Nanobody variants against thioredoxin domain-containing protein 17

The target is thioredoxin domain-containing protein 17 from Bdelloidea.

Target sequence: MTSLVSIEGYEQLKKTLENYGKDKRIFILFSGAKDSQGHSWCPDCVLAEKPVEETVKSSLPSNGIFIECSVGNRASWKDPNCSFRTDPNLRLTNIPTLVEWGTTKRLTESQLLDTEMIKILFEED

Starting nanobody, numbered sequentially rather than by an antibody scheme: QLQLVESGGGLVQAGGSMRLSCAASRNSKVLLFGWHRQAPGKQRELVAKILLDWIKYADSVKGRFTISRDNTKNTVYLQMNSLKVEDTAVYYCAARYSRDGLTYWGQGTQVTVSS

Backbone model:
Amino acid sequence: MTSLVSIEGYEQLKKTLENYGKDKRIFILFSGAKDSQGHSWCPDCVLAEKPVEETVKSSLPSNGIFIECSVGNRASWKDPNCSFRTDPNLRLTNIPTLVEWGTTKRLTESQLLDTEMIKILFEED
Amino acid sequence: QLQLVESGGGLVQAGGSMRLSCAASRNSKVLLFGWHRQAPGKQRELVAKILLDWIKYADSVKGRFTISRDNTKNTVYLQMNSLKVEDTAVYYCAARYSRDGLTYWGQGTQVTVSS
Repeated sequence: MTSLVSIEGYEQLKKTLENYGKDKRIFILFSGAKDSQGHSWCPDCVLAEKPVEETVKSSLPSNGIFIECSVGNRASWKDPNCSFRTDPNLRLTNIPTLVEWGTTKRLTESQLLDTEMIKILFEED
Repeated sequence: QLQLVESGGGLVQAGGSMRLSCAASRNSKVLLFGWHRQAPGKQRELVAKILLDWIKYADSVKGRFTISRDNTKNTVYLQMNSLKVEDTAVYYCAARYSRDGLTYWGQGTQVTVSS
């Protein structure tokens, strides 16, 4: 994917979001950090990788920006003070989670195994 | 096979309220429900749609109309309040089916708002 944006952590997410104007639709997949082998510590995130990747390739809108955002390691994510959990614009409770930034569109966990659900999230504005 | 059964249309005075219902076959999984309308001489337009908790309304109906769904009945509703003459149209239920990813349409129900 030549247009894939990969970032690590809350501060980098905030900075990255400043780069895009309102003419772009921003989709963010939140997942657990990957180890040196490229594998996330989050089993549900691993399961969602293929359905999400396939649907991004086939259905991401032309003005869409797809961001993969690591929420950090397992210990950081489980901390109730984790910024991804406490930020009022995120309030994540589960990973994997896919959102369209600036909307209430949100798919979590097993919903991300359903390629038709992901396709609808991309297609319906 | 997905079947959509619409109900609740009719004649109402301006300022009044009306509730539309649309039931999909119980053995079907609907991902996205929508309500569309077509006024005489106009193109069919979106009124509201709902995916899980995500809801979108046309600007012309925001604050007056409410879409909701009951997944146990596989049914979508449109509560229409503060109705205006320009809301007069045939209202169509739309459902995007999980199994094939296709959108199916009801036959439509007439809503007429008199002044």

Every structure and binding effect described here is computed, not measured.

The first variant has aspartate in place of Trp54, a CDR2 residue lying against the target's Thr104, Lys105, Glu124 and Asp125. It is predicted to be a far worse binder than the starting design, our baseline. No reliable complex emerges, plausibly because a broad ring gives way to a negative charge beside two target acids.

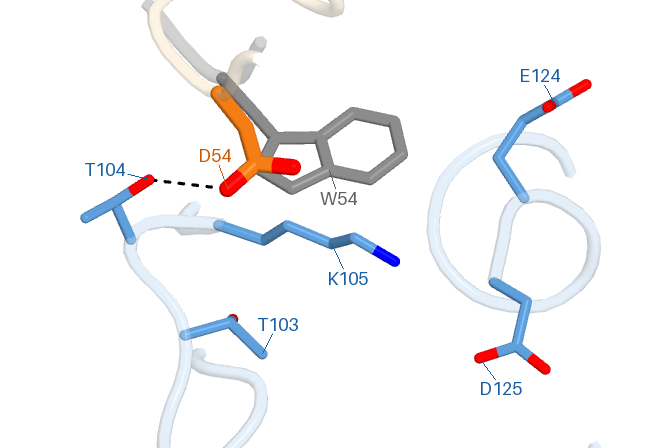
Aspartate (orange) in place of Trp54 (gray), with target residues including Lys105, Glu124 and Asp125 in blue. Dashes in these pictures mark polar contacts in a single prediction; the text follows the consensus of the predictions, so the two can differ.

Next come asparagine in place of Arg96 and valine in place of Ser98, both in CDR3. Arg96 forms salt bridges with target Glu116 and Glu123 and touches Ile120, while Ser98 grazes target Asp114 and Glu116. Carrying both, the nanobody is severely impaired in predicted binding and cannot be placed confidently. Losing the arginine's charge is a likely cause, though the pair leaves that unproven.

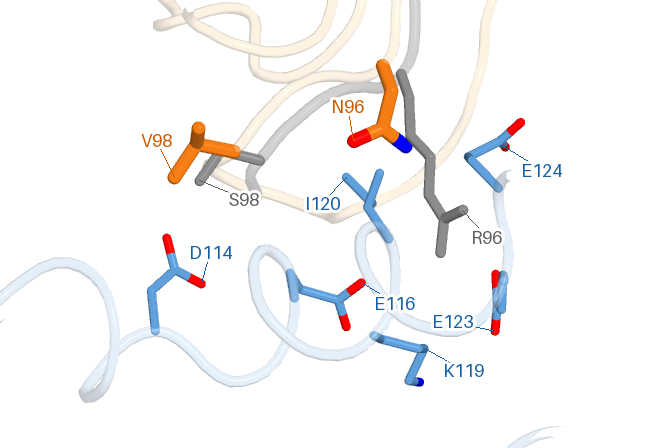
Asparagine in place of Arg96 and valine in place of Ser98, overlaid on the baseline pose near target Asp114, Glu116 and Glu123.

Histidine in place of Ser98 changes only that light contact with target Asp114 and Glu116. This variant is expected to surpass the baseline, and replaces it. His98 hydrogen-bonds to Asp114 and rests against it, suggesting that the longer polar side chain reaches a partner serine hardly could.

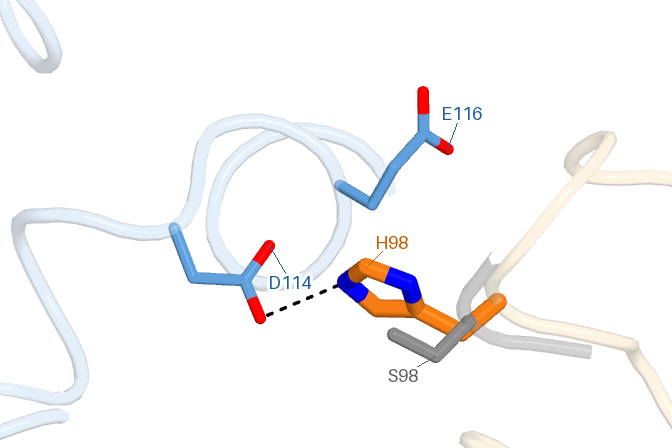
Histidine in place of Ser98, beside target Asp114 and Glu116.

Now take tyrosine in place of Trp54, which touches target Lys105, Glu124 and Asp125, with arginine in place of CDR3's Gly101, which brushes target Glu116. The modelled target is engaged far worse than by the baseline. There is no trustworthy pose, so either the smaller ring or the added bulk at 101 could be responsible.

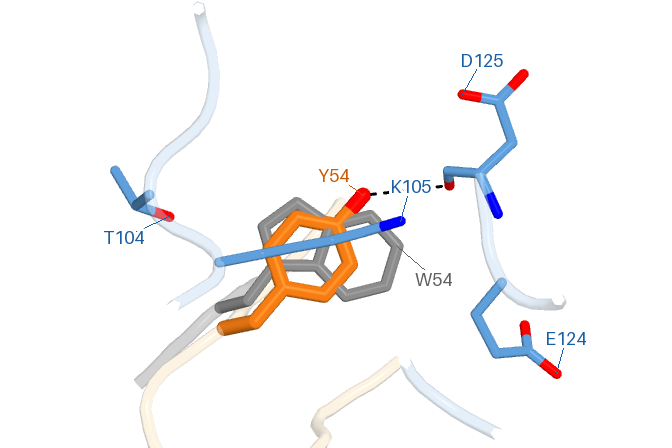
Tyrosine in place of Trp54, near target Lys105, Glu124 and Asp125.

Valine in place of Leu52 shortens a CDR2 side chain resting on target Met117. After this mutation, predicted affinity is lower. Val52 touches target Gln111 and Met117, but the binder's Leu32, Lys49 and Trp54 all lose target Glu124. Branching nearer the backbone may shift how the loop sits.

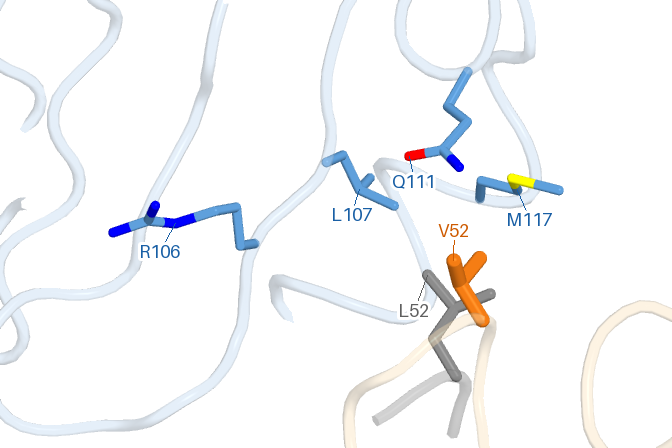
Valine in place of Leu52, near target Gln111 and Met117.

Next door is phenylalanine in place of Leu51, which contacts target Ile120. The variant is computed to be a better binder and becomes the baseline, keeping His98. Phe51 covers both Met117 and Ile120, while the binder's Trp54 gains target Arg106 and Leu107. Contacts with target Glu124 fall away, and the binder's Lys49 pairs with Asp125 instead. Broader hydrophobic packing probably explains the gain.

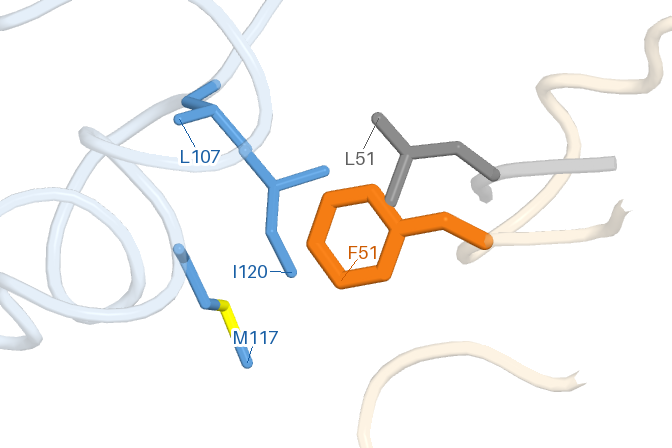
Phenylalanine in place of Leu51, with target Leu107, Met117 and Ile120.

Another variant combines phenylalanine in place of CDR1's Leu32, which leans on target Ile120, with alanine in place of Gly101, at the edge of target Glu116. Carrying these, the nanobody is greatly impaired in predicted binding. Its placement is uncertain. Both mutations add bulk, so either might crowd the fit.

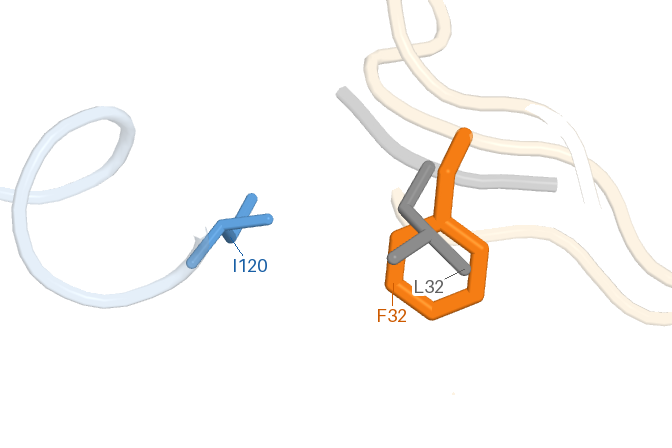
Phenylalanine in place of Leu32, beside target Ile120.

Lysine in place of Arg96 keeps the charge that pairs with target Glu116 and Glu123, beside Ile120. Given this mutation, the variant is expected to fall short of the baseline. Lys96 still touches Ile120 but makes neither salt bridge, so arginine's reach and forked tip seem to matter beyond charge alone.

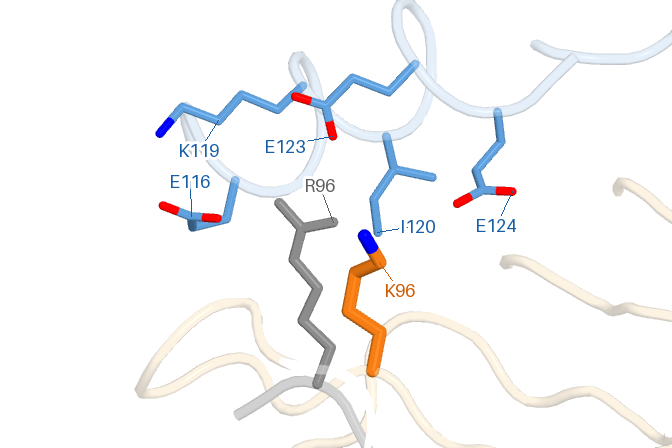
Lysine in place of Arg96, near target Glu116, Ile120 and Glu123.

Aspartate in place of Trp54 returns on the current baseline, where the ring contacts target Lys105, Arg106, Leu107, Ile120 and Leu121. With it, the target is predicted to be engaged far worse. Asp54 hydrogen-bonds to target Thr104 and keeps Lys105, apparently poor compensation for the lost nonpolar surface.

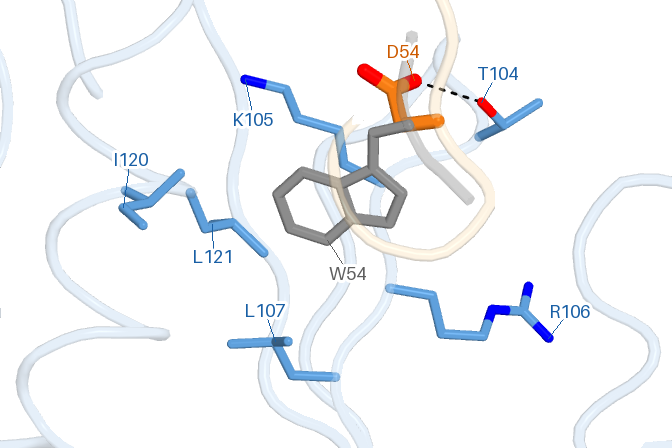
Aspartate in place of Trp54, with target Thr104, Lys105, Leu107 and Leu121.

Tryptophan in place of Phe33 enlarges a CDR1 residue with no stable target contact. Afterwards, computed affinity is lower. Trp33 makes no lasting contact either, so the contacts leave this result unexplained.

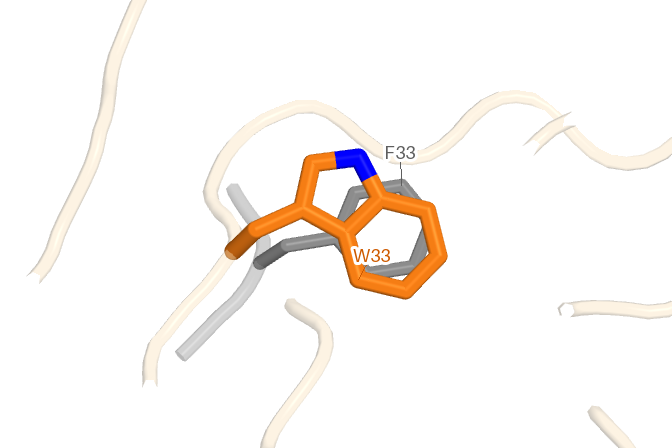
Tryptophan in place of Phe33, with no target residue close enough to show.

The next pair is proline in place of Ile55, a CDR2 residue without a steady target partner, and serine in place of His98, which hydrogen-bonds to target Asp114. This is predicted to be a much worse binder than the baseline. Ser98 loses that bond, and the binder's Trp54 leaves target Leu107 and Leu121. Proline may distort CDR2, but the two effects are not separated here.

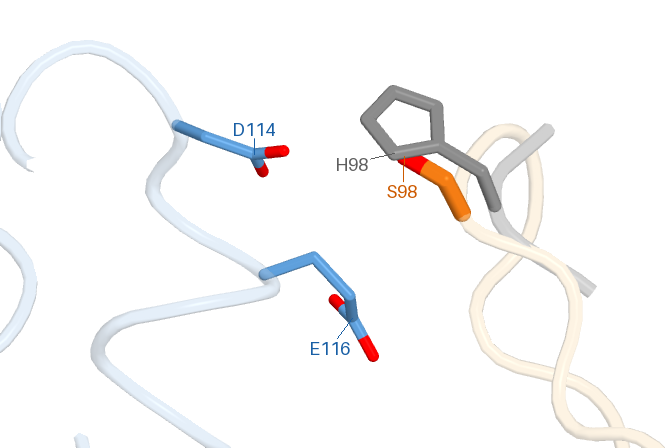
Serine in place of His98, beside target Asp114 and Glu116.

Threonine in place of Leu52 alters a residue that now only skims target Leu107 and Gln111. Carrying it, the nanobody is heavily impaired in modelled binding. Thr52 makes only glancing contacts, the binder's Trp54 loses target Arg106 and Leu107, and its Leu31 loses target Met117. As with valine, a short, branched side chain may unsettle its neighbours, and polarity could add to the cost.

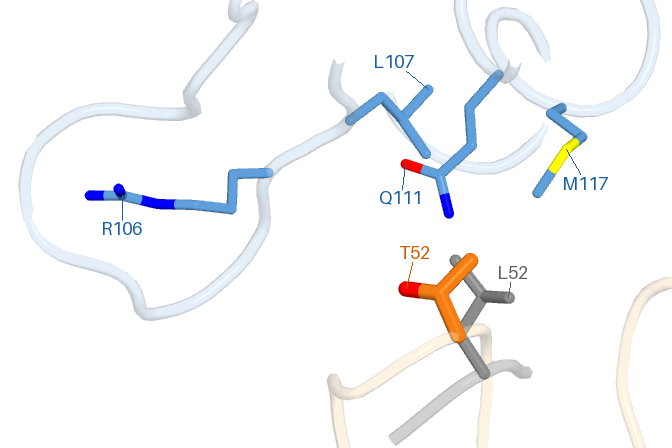
Threonine in place of Leu52, near target Arg106, Leu107, Gln111 and Met117.

Then comes tyrosine in place of that same lightly touching Leu52, with lysine in place of His98, the partner of target Asp114. The variant is expected to fall short of the baseline. Tyr52 settles against target Leu107 and Met117 and Lys98 forms a salt bridge with Asp114, yet Trp54 again loses target Arg106 and Leu107. That loss may outweigh the gains, though neither mutation can be singled out.

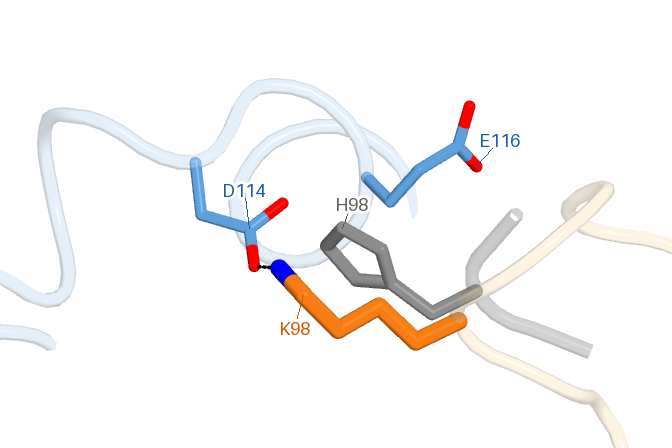
Lysine in place of His98, beside target Asp114 and Glu116.

Alanine in place of Gly101, alone this time, adds a methyl group where the binder brushes target Glu116. With it, predicted engagement is far worse than the baseline's. The contacts are unchanged and offer no explanation. Perhaps the loop needs glycine's backbone freedom or small size.

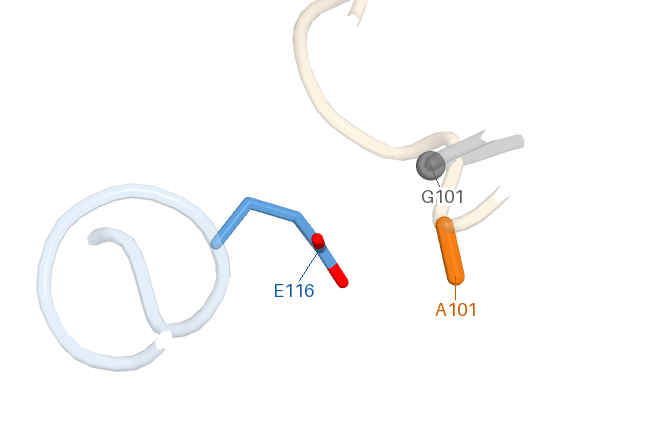
Alanine in place of Gly101, near target Glu116.

Phenylalanine in place of Leu32 also appears alone, at the contact with target Ile120. After this mutation, predicted affinity is much lower. Phe32 still meets Ile120, so a poorer shape match is only a guess. Each half of the earlier pairing with Ala101 is therefore costly by itself.

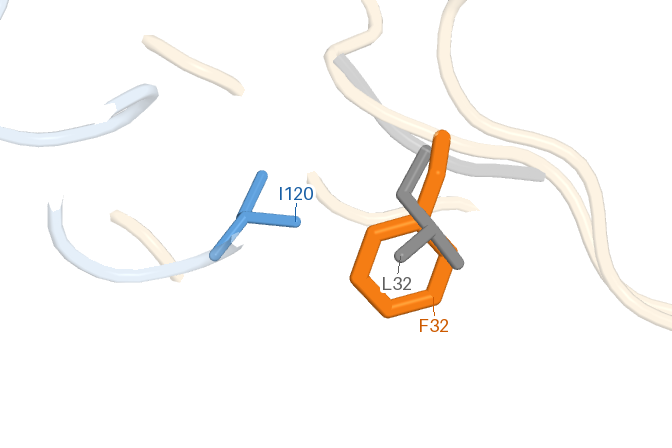
Phenylalanine in place of Leu32, with target Ile120.

Methionine in place of Phe33 comes with lysine in place of CDR3's Arg99, and neither original residue holds a target contact. The variant is predicted to be a better binder and becomes the baseline. Neither new residue contacts the target steadily, and the binder's Lys49 loses its bridge to target Asp125. The contacts do not explain the gain, and neither mutation can take sole credit.

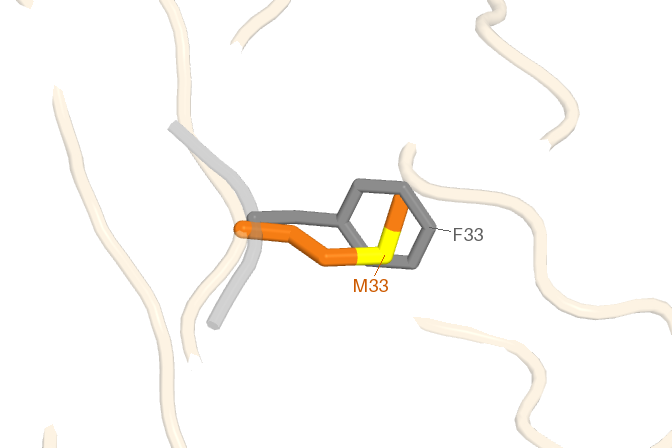
Methionine in place of Phe33, with no target residue close enough to show.

The best design overall carries Met33, Phe51, His98 and Lys99. It has a confidently modelled interface and is predicted to bind far better than the start.

Final sequence: QLQLVESGGGLVQAGGSMRLSCAASRNSKVLLMGWHRQAPGKQRELVAKIFLDWIKYADSVKGRFTISRDNTKNTVYLQMNSLKVEDTAVYYCAARYHKDGLTYWGQGTQVTVSS

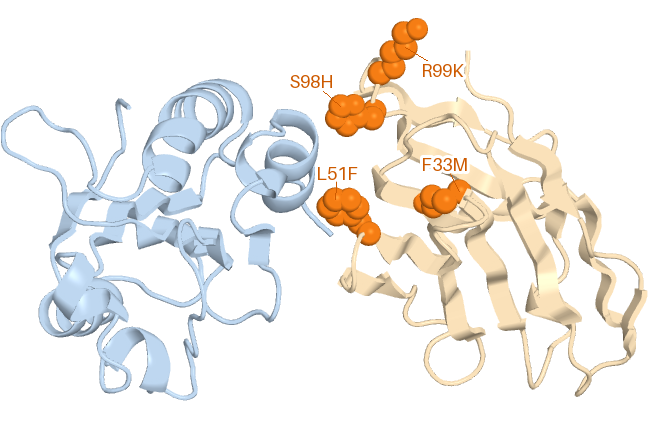
The final complex, with the target pale blue, the binder pale orange and side chains that differ from the start as orange spheres.

For this target, the predictions favor a hydrophobic centre with polar partners for the surrounding acids. The binder's Leu31 and an aromatic Phe51 cover Met117 and Ile120 on the target's helix, while the large ring of Trp54 spans target Lys105, Arg106, Leu107, Ile120 and Leu121. Around them, Arg96 pairs with target Glu123, and target Asp114 takes a salt bridge from Lys29 and a hydrogen bond from His98.

The predictions also favor keeping leucine at binder positions 32 and 52 and glycine at 101, and taking Met33 and Lys99 together. They argue against aspartate at 54, lysine at 96, valine or threonine at 52, and extra bulk at 32, 33 or 101, even where the visible contacts stay the same.